The binder covers a patch of NAD(P)H dehydrogenase (quinone) from Bacillota that is built mostly from loops, with exposed aromatic side chains alongside polar and charged ones.

Target sequence: MKIGIVVHSQTGNTLAVAKRIMAKLSASGHTVSLLRVSAINDDESDIGKIRLSEKPDIGEYDALLFGAPVRGFSLSPVMQAYLNGVGSFKGKKTACFMTQAFPFPWMGGNRALGQLVEICRSKGADPYGTGIVNWANAAKREELIESAVEKLGNPA

Starting minibinder, 67 residues: DNEEREDISFEEVDDIVEHLRKMLKKNKKEGKRTIRTITKFLDKHLKNGSKSGYYDLHIRKAREILQ

Predicted starting complex, target first:
């Protein structure tokens, strides 16, 4: 399949997870592109005020994987602003993953992931896999990355 | 560094506190372990230099629960 991994990341944590998933998907014979979402005012929390500087075209992919950090117990505002401007995912496979600083998924990750999943569903694609990776403890982080790779790296 | 850092409101801190109180009621041992993990995490982030006062609020709430 032709697969796009669409990532919002500033410090590289979300990007690092995306690269691990990309390696798995590429090793399985897929054609994988890593697509960055960026904003000029990346720290802005008001979605309506966000000025995107990188907004990749995702129309040509068979599958789309979305990754973003948790910000304020929510999906990153930059990823939300980007997704507000994209169309239907009908006929595409989707998957979603979140990164967070806090050590438990009920401390923001679950809510943010739920928001991202619901955006995909509202655009016509129920995600085939999800993952949450926290950065609180290095050993636990590696476990969570491996779990995310397994869940998102095997689209059917 | 701020991309993967959590910014949380007073309402979200209250939600965390309520979640921990429920965990303690259901399973005291697991609840205490969870509180210890969260407190250790918050102490580490304060020592590494927060740029705002909201981590101080999180520490006060976590210590309140441990009483």

The binder's N-terminal loop runs past target N13, P69 and F102. Helices 1 and 2 lie against target F73, F102, F104, W106 and M107. All structures and binding outcomes described here come from computation, and none has been measured. Each round alters the baseline, meaning the best design so far.

## Round 1: N2 and E4

N2->P and E4->P, in the binder's loop, leave predicted affinity about the same. Position 4 trades packing against target N13 and P69 for A101, while position 2 only grazes the target either way. The baseline stays.

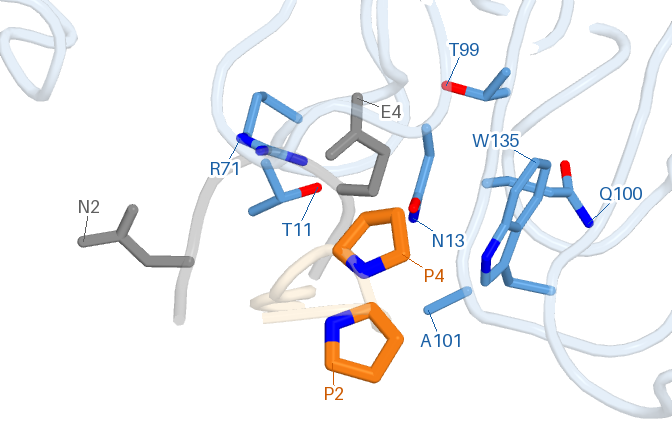
N2->P and E4->P, with old side chains gray, new ones orange, and target residues including N13, A101 and W135 blue. Only one of the repeated predictions is pictured each time, with dashes for its possible hydrogen bonds; the text goes by what most predictions agree on, which may be fewer bonds.

## Round 2: D15

D15->E, in helix 1, brings a predicted gain and is kept. Aspartate has no lasting target contact, whereas glutamate forms a salt bridge with target R111. The extra methylene probably brings the same negative charge within reach.

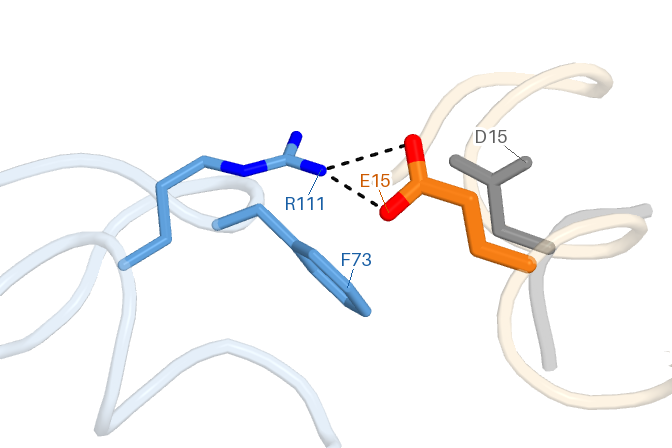
D15->E beside target F73 and R111.

## Round 3: I16 and I38

I16->V in helix 1 and I38->L in helix 2 have a roughly neutral predicted effect and are not adopted. V16 still meets target F73, W106 and M107. L38 keeps target M107 but exchanges F104 and W106 for P103. This hydrophobic patch seems to tolerate modest reshaping.

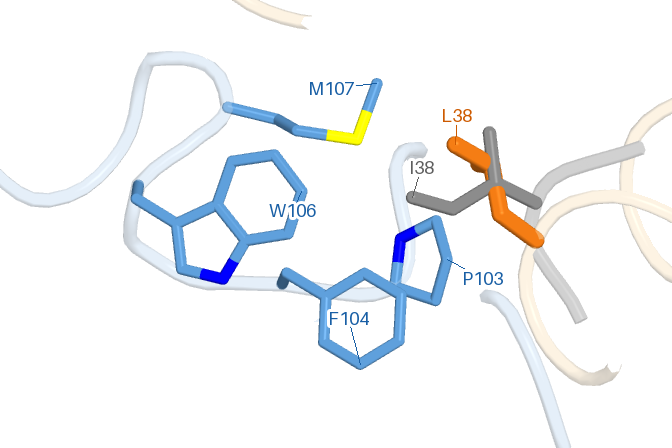
I38->L among target P103, F104, W106 and M107.

## Round 4: E6 and E12

With E6->I in the loop and E12->N in helix 1, predicted affinity increases, and both enter the baseline. Position 6 gives up a hydrogen bond to the target A101 backbone but stays against F102, a natural partner for isoleucine. Position 12 remains on target F73. Binder E4 gains a hydrogen bond to target N13 and a salt bridge with R71, and the binder N2 backbone bonds to target W135, suggesting a better seated loop.

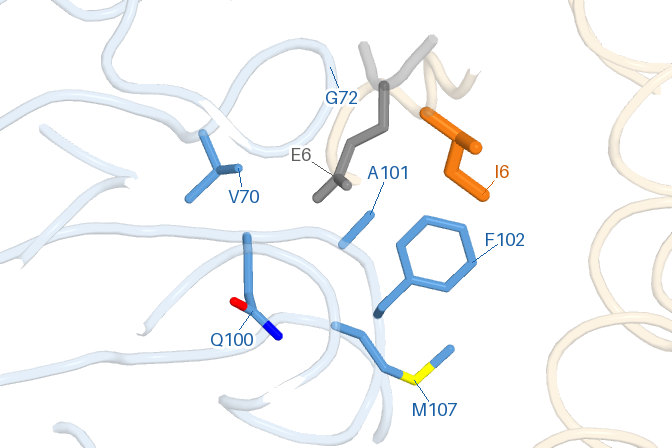
E6->I near target V70, A101 and F102.

## Round 5: N2 and N12

N2->Y in the loop and N12->V in helix 1 are predicted to destabilize the complex and are dropped. Tyrosine rests against target W135, but position 2 loses its hydrogen bonds to target T11, N13 and W135. V12 retains target F73, while binder I8 leaves it. Binder D7 swaps a backbone hydrogen bond with target G72 for a salt bridge with R71, so the loop may have shifted.

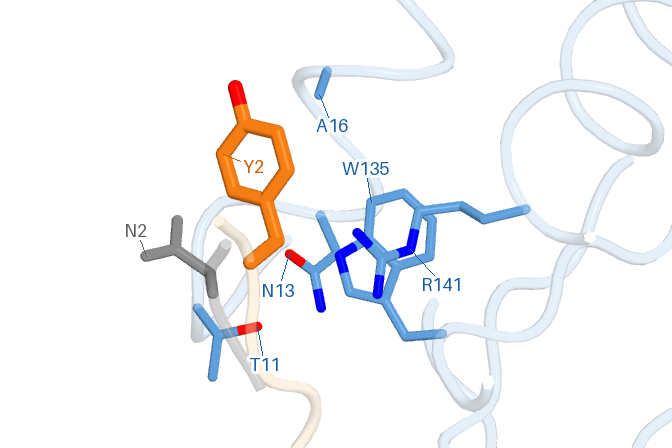
N2->Y with target T11, N13 and W135.

## Round 6: H19 and T34

H19->L in helix 1 and T34->M in helix 2 cause a large predicted loss, so the baseline stands. Originally H19 lies against target W106 and T34 against target F104. The variant cannot be placed reliably, leaving no new contacts to explain the loss.

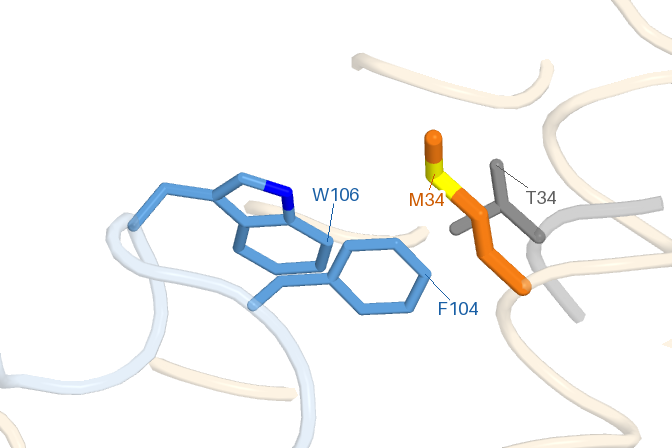
T34->M overlaid on the earlier pose, near target F104 and W106.

## Round 7: E3 and T34

The variant with E3->H in the loop and T34->Y in helix 2 is expected to be a much weaker binder and is set aside. Its position on the target is uncertain. Since E3 only brushes target T11, N13 and W135, crowding where T34 meets target F104 is a plausible, unproven cause.

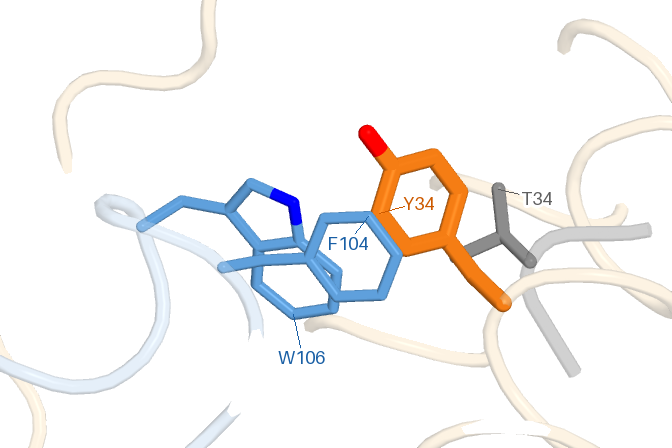
T34->Y superimposed on the earlier pose, beside target F104 and W106.

## Round 8: H58

For H58->F, in helix 3, the predicted effect is positive, and the change carries forward. Neither side chain touches the target consistently, although binder N2 gains a hydrogen bond to target N13. Direct contacts do not explain the gain; phenylalanine might improve the binder's internal packing.

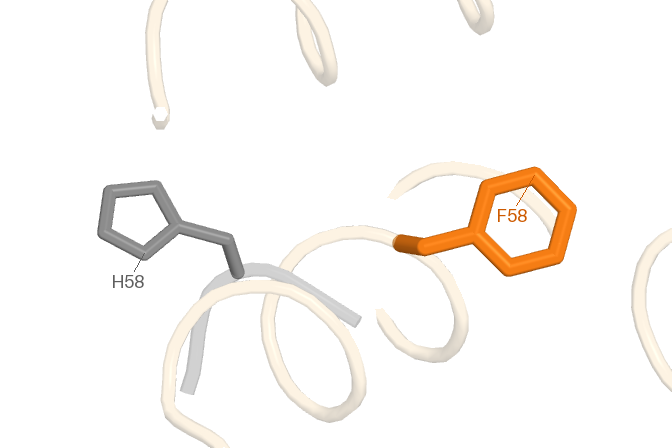
H58->F with the old binder laid onto the new pose and no target residue near enough to draw.

## Round 9: E4 and F41

Predicted affinity decreases sharply with E4->Q in the loop and F41->S in helix 2, and neither is kept. Baseline E4 hydrogen-bonds to target T11 and N13 and pairs with R71, while binder F41 nestles against target A101, F102, P103 and A136. No dependable binding geometry emerges. Losing the charge, the ring or both could be responsible.

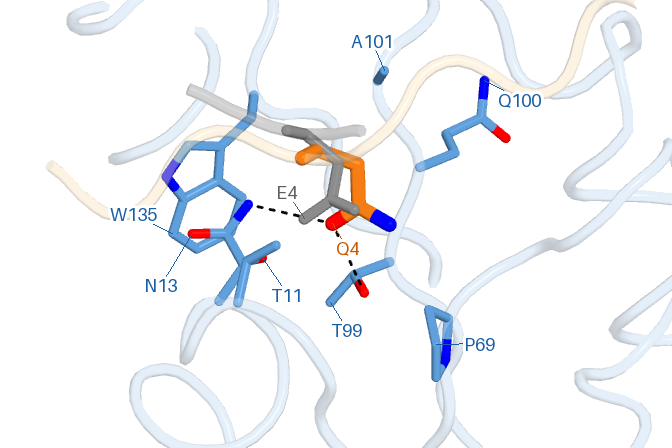
E4->Q among target T11, N13, A101 and W135.

## Round 10: E15 and L42

E15->I in helix 1 and L42->H in helix 2 have a strongly negative predicted effect and are discarded. Isoleucine contacts target F73 but cannot keep the salt bridge to R111. Histidine loses leucine's faint contact with target F102. The missing charge pair and added polarity at binder position 42 may both contribute.

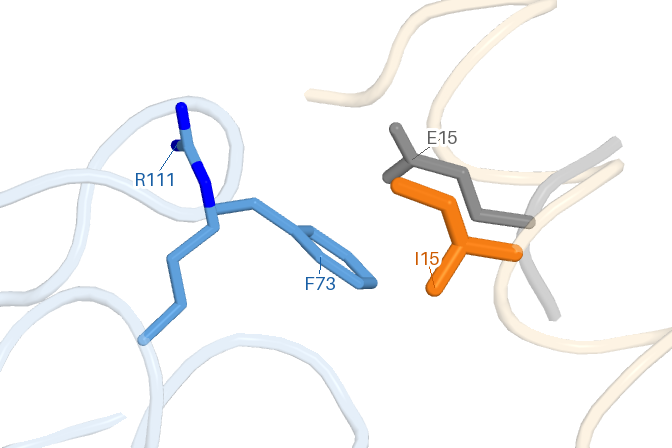
E15->I with target F73 and R111.

## Round 11: N2 and E4

The loop changes N2->W and E4->Y are predicted to destabilize the complex greatly, leaving the baseline in place. The original residues together make polar contacts with target T11, N13, R71 and W135. Bulky rings probably cannot reproduce that network, though the variant's placement is too uncertain to tell.

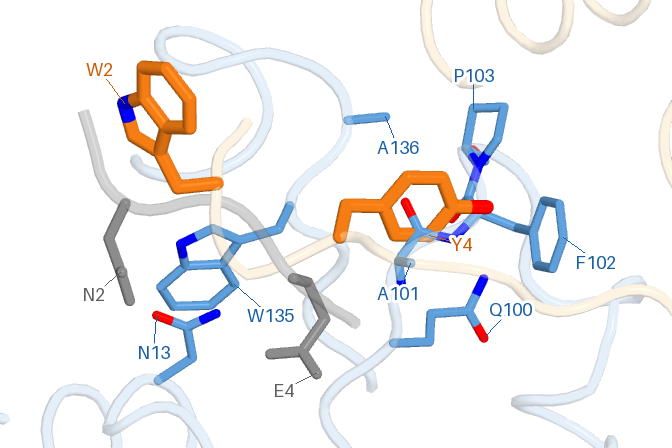
N2->W and E4->Y overlaid on the earlier pose, near target N13, A101 and W135.

## Round 12: E4 and I6

Pairing E4->Q with I6->M in the loop gives a large predicted loss, and the pair is rejected. The new contacts cannot be assigned with confidence. Glutamine can hydrogen-bond but lacks the charge to pair with target R71, and flexible methionine may fit target F102 less well than isoleucine.

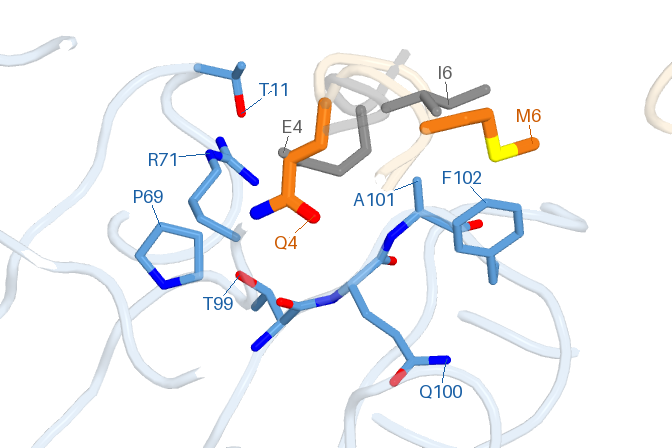
E4->Q and I6->M placed on the earlier pose, with target T11, R71 and F102.

## Round 13: E4 and R5

E4->D and R5->K, both in the loop, yield what is expected to be a weaker binder, so neither is retained. Lysine preserves the salt bridge to target D43 and the packing against R71. Aspartate merely skims target A101, giving up T11, N13 and R71, and binder N2 loses hydrogen bonds too. Reach, as well as charge, seems to matter at position 4.

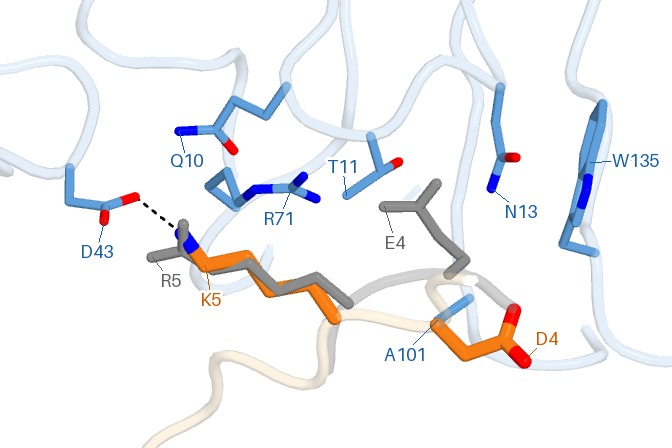
E4->D and R5->K among target T11, N13, D43 and R71.

## Round 14: N12 and A62

With N12->L in helix 1 and A62->V in helix 3, predicted affinity decreases steeply, and the baseline holds. Position 12 stays on target F73, and position 62 has no persistent target contact. Binder F58 now reaches target F102 and M107, but the binder's loop loses packing against target W135 and R71, hinting at an unfavorable shift.

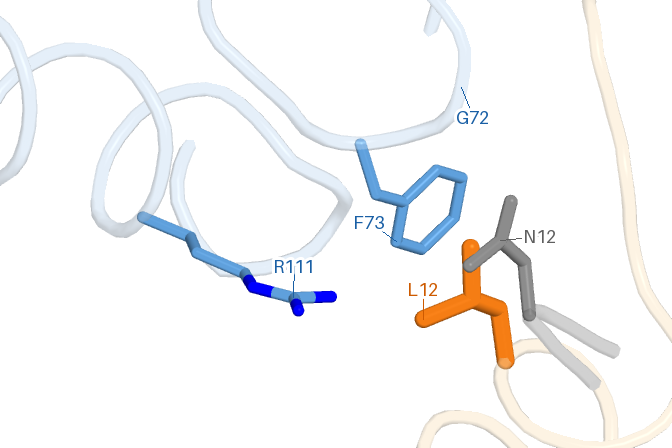
N12->L near target G72, F73 and R111.

## Round 15: D1 and T34

D1->Y at the N-terminus and T34->M in helix 2 produce a large predicted loss and go no further. Tyrosine replaces a salt bridge to target R141 with packing against R141 and W135. Methionine keeps threonine's contacts with target F104 and W106, but binder M23 leaves W106 and binder D7 stops packing against target R71. Either change could be the cause.

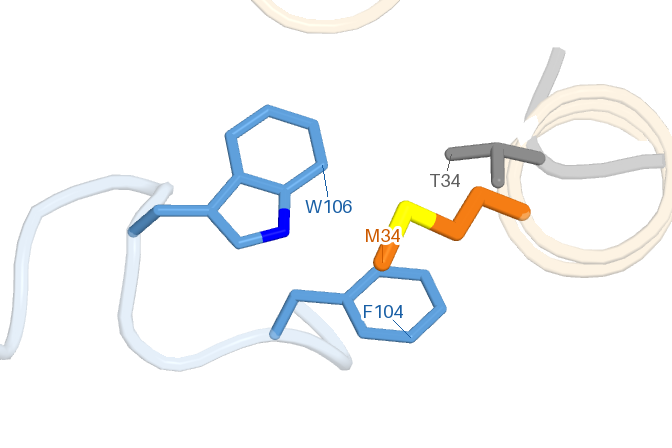
T34->M beside target F104 and W106.

## Round 16: L42 and A62

L42->F in helix 2 and A62->V in helix 3 are predicted to stabilize the complex, and both join the baseline. Where leucine hardly reaches target F102, phenylalanine sits against both F102 and M107. Position 62 still lacks a regular target partner. Fuller packing at 42 is the likelier explanation, though it is not tested alone, and it comes as binder I8 leaves target F73 and binder N2 loses its bond to target N13.

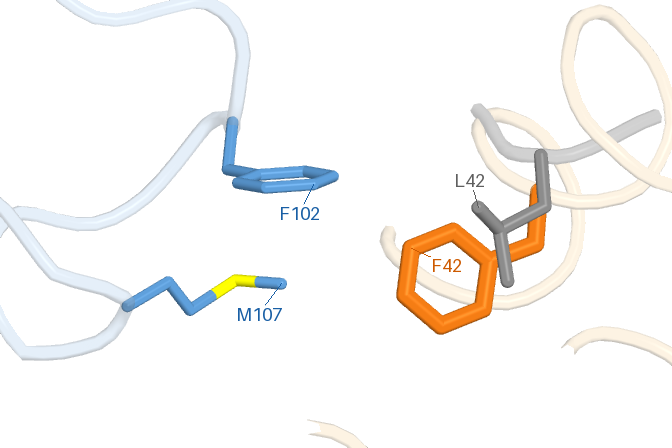
L42->F with target F102 and M107.

## What the target wants

The best design combines E6->I, E12->N, D15->E, L42->F, H58->F and A62->V. It has a confidently modelled interface and is expected to be a much stronger binder than the start.

Final sequence: DNEERIDISFENVDEIVEHLRKMLKKNKKEGKRTIRTITKFFDKHLKNGSKSGYYDLFIRKVREILQ

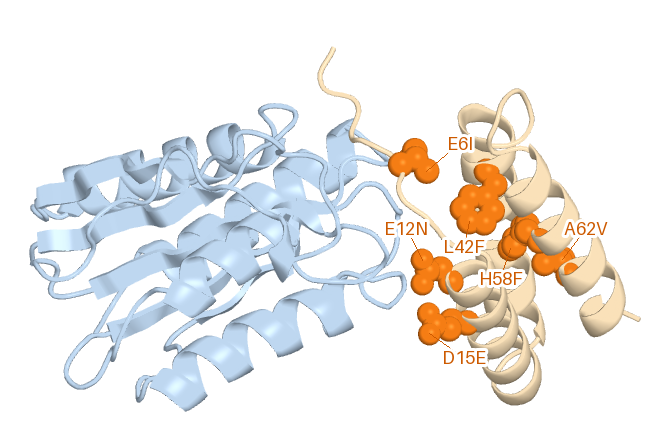
The final complex, with the target pale blue, the binder pale orange and side chains that differ from the start as orange spheres.

The predictions favor a hydrophobic binder face over the target's aromatic loops: aliphatic side chains at 6, 8, 16, 20 and 38, and phenylalanines at 41 and 42 against target F102. They also favor phenylalanine at binder position 58, apparently indirectly. Around that face, they prefer glutamates at binder positions 4 and 15, long enough to reach target R71 and R111, and asparagines at 2 and 12.

They argue against shortening or neutralizing those glutamates once their salt bridges are in place, and against aromatics at binder position 2, hydrophobic residues at 12 or bulky replacements for T34. These cautions rest mostly on paired changes, so each position's share remains uncertain.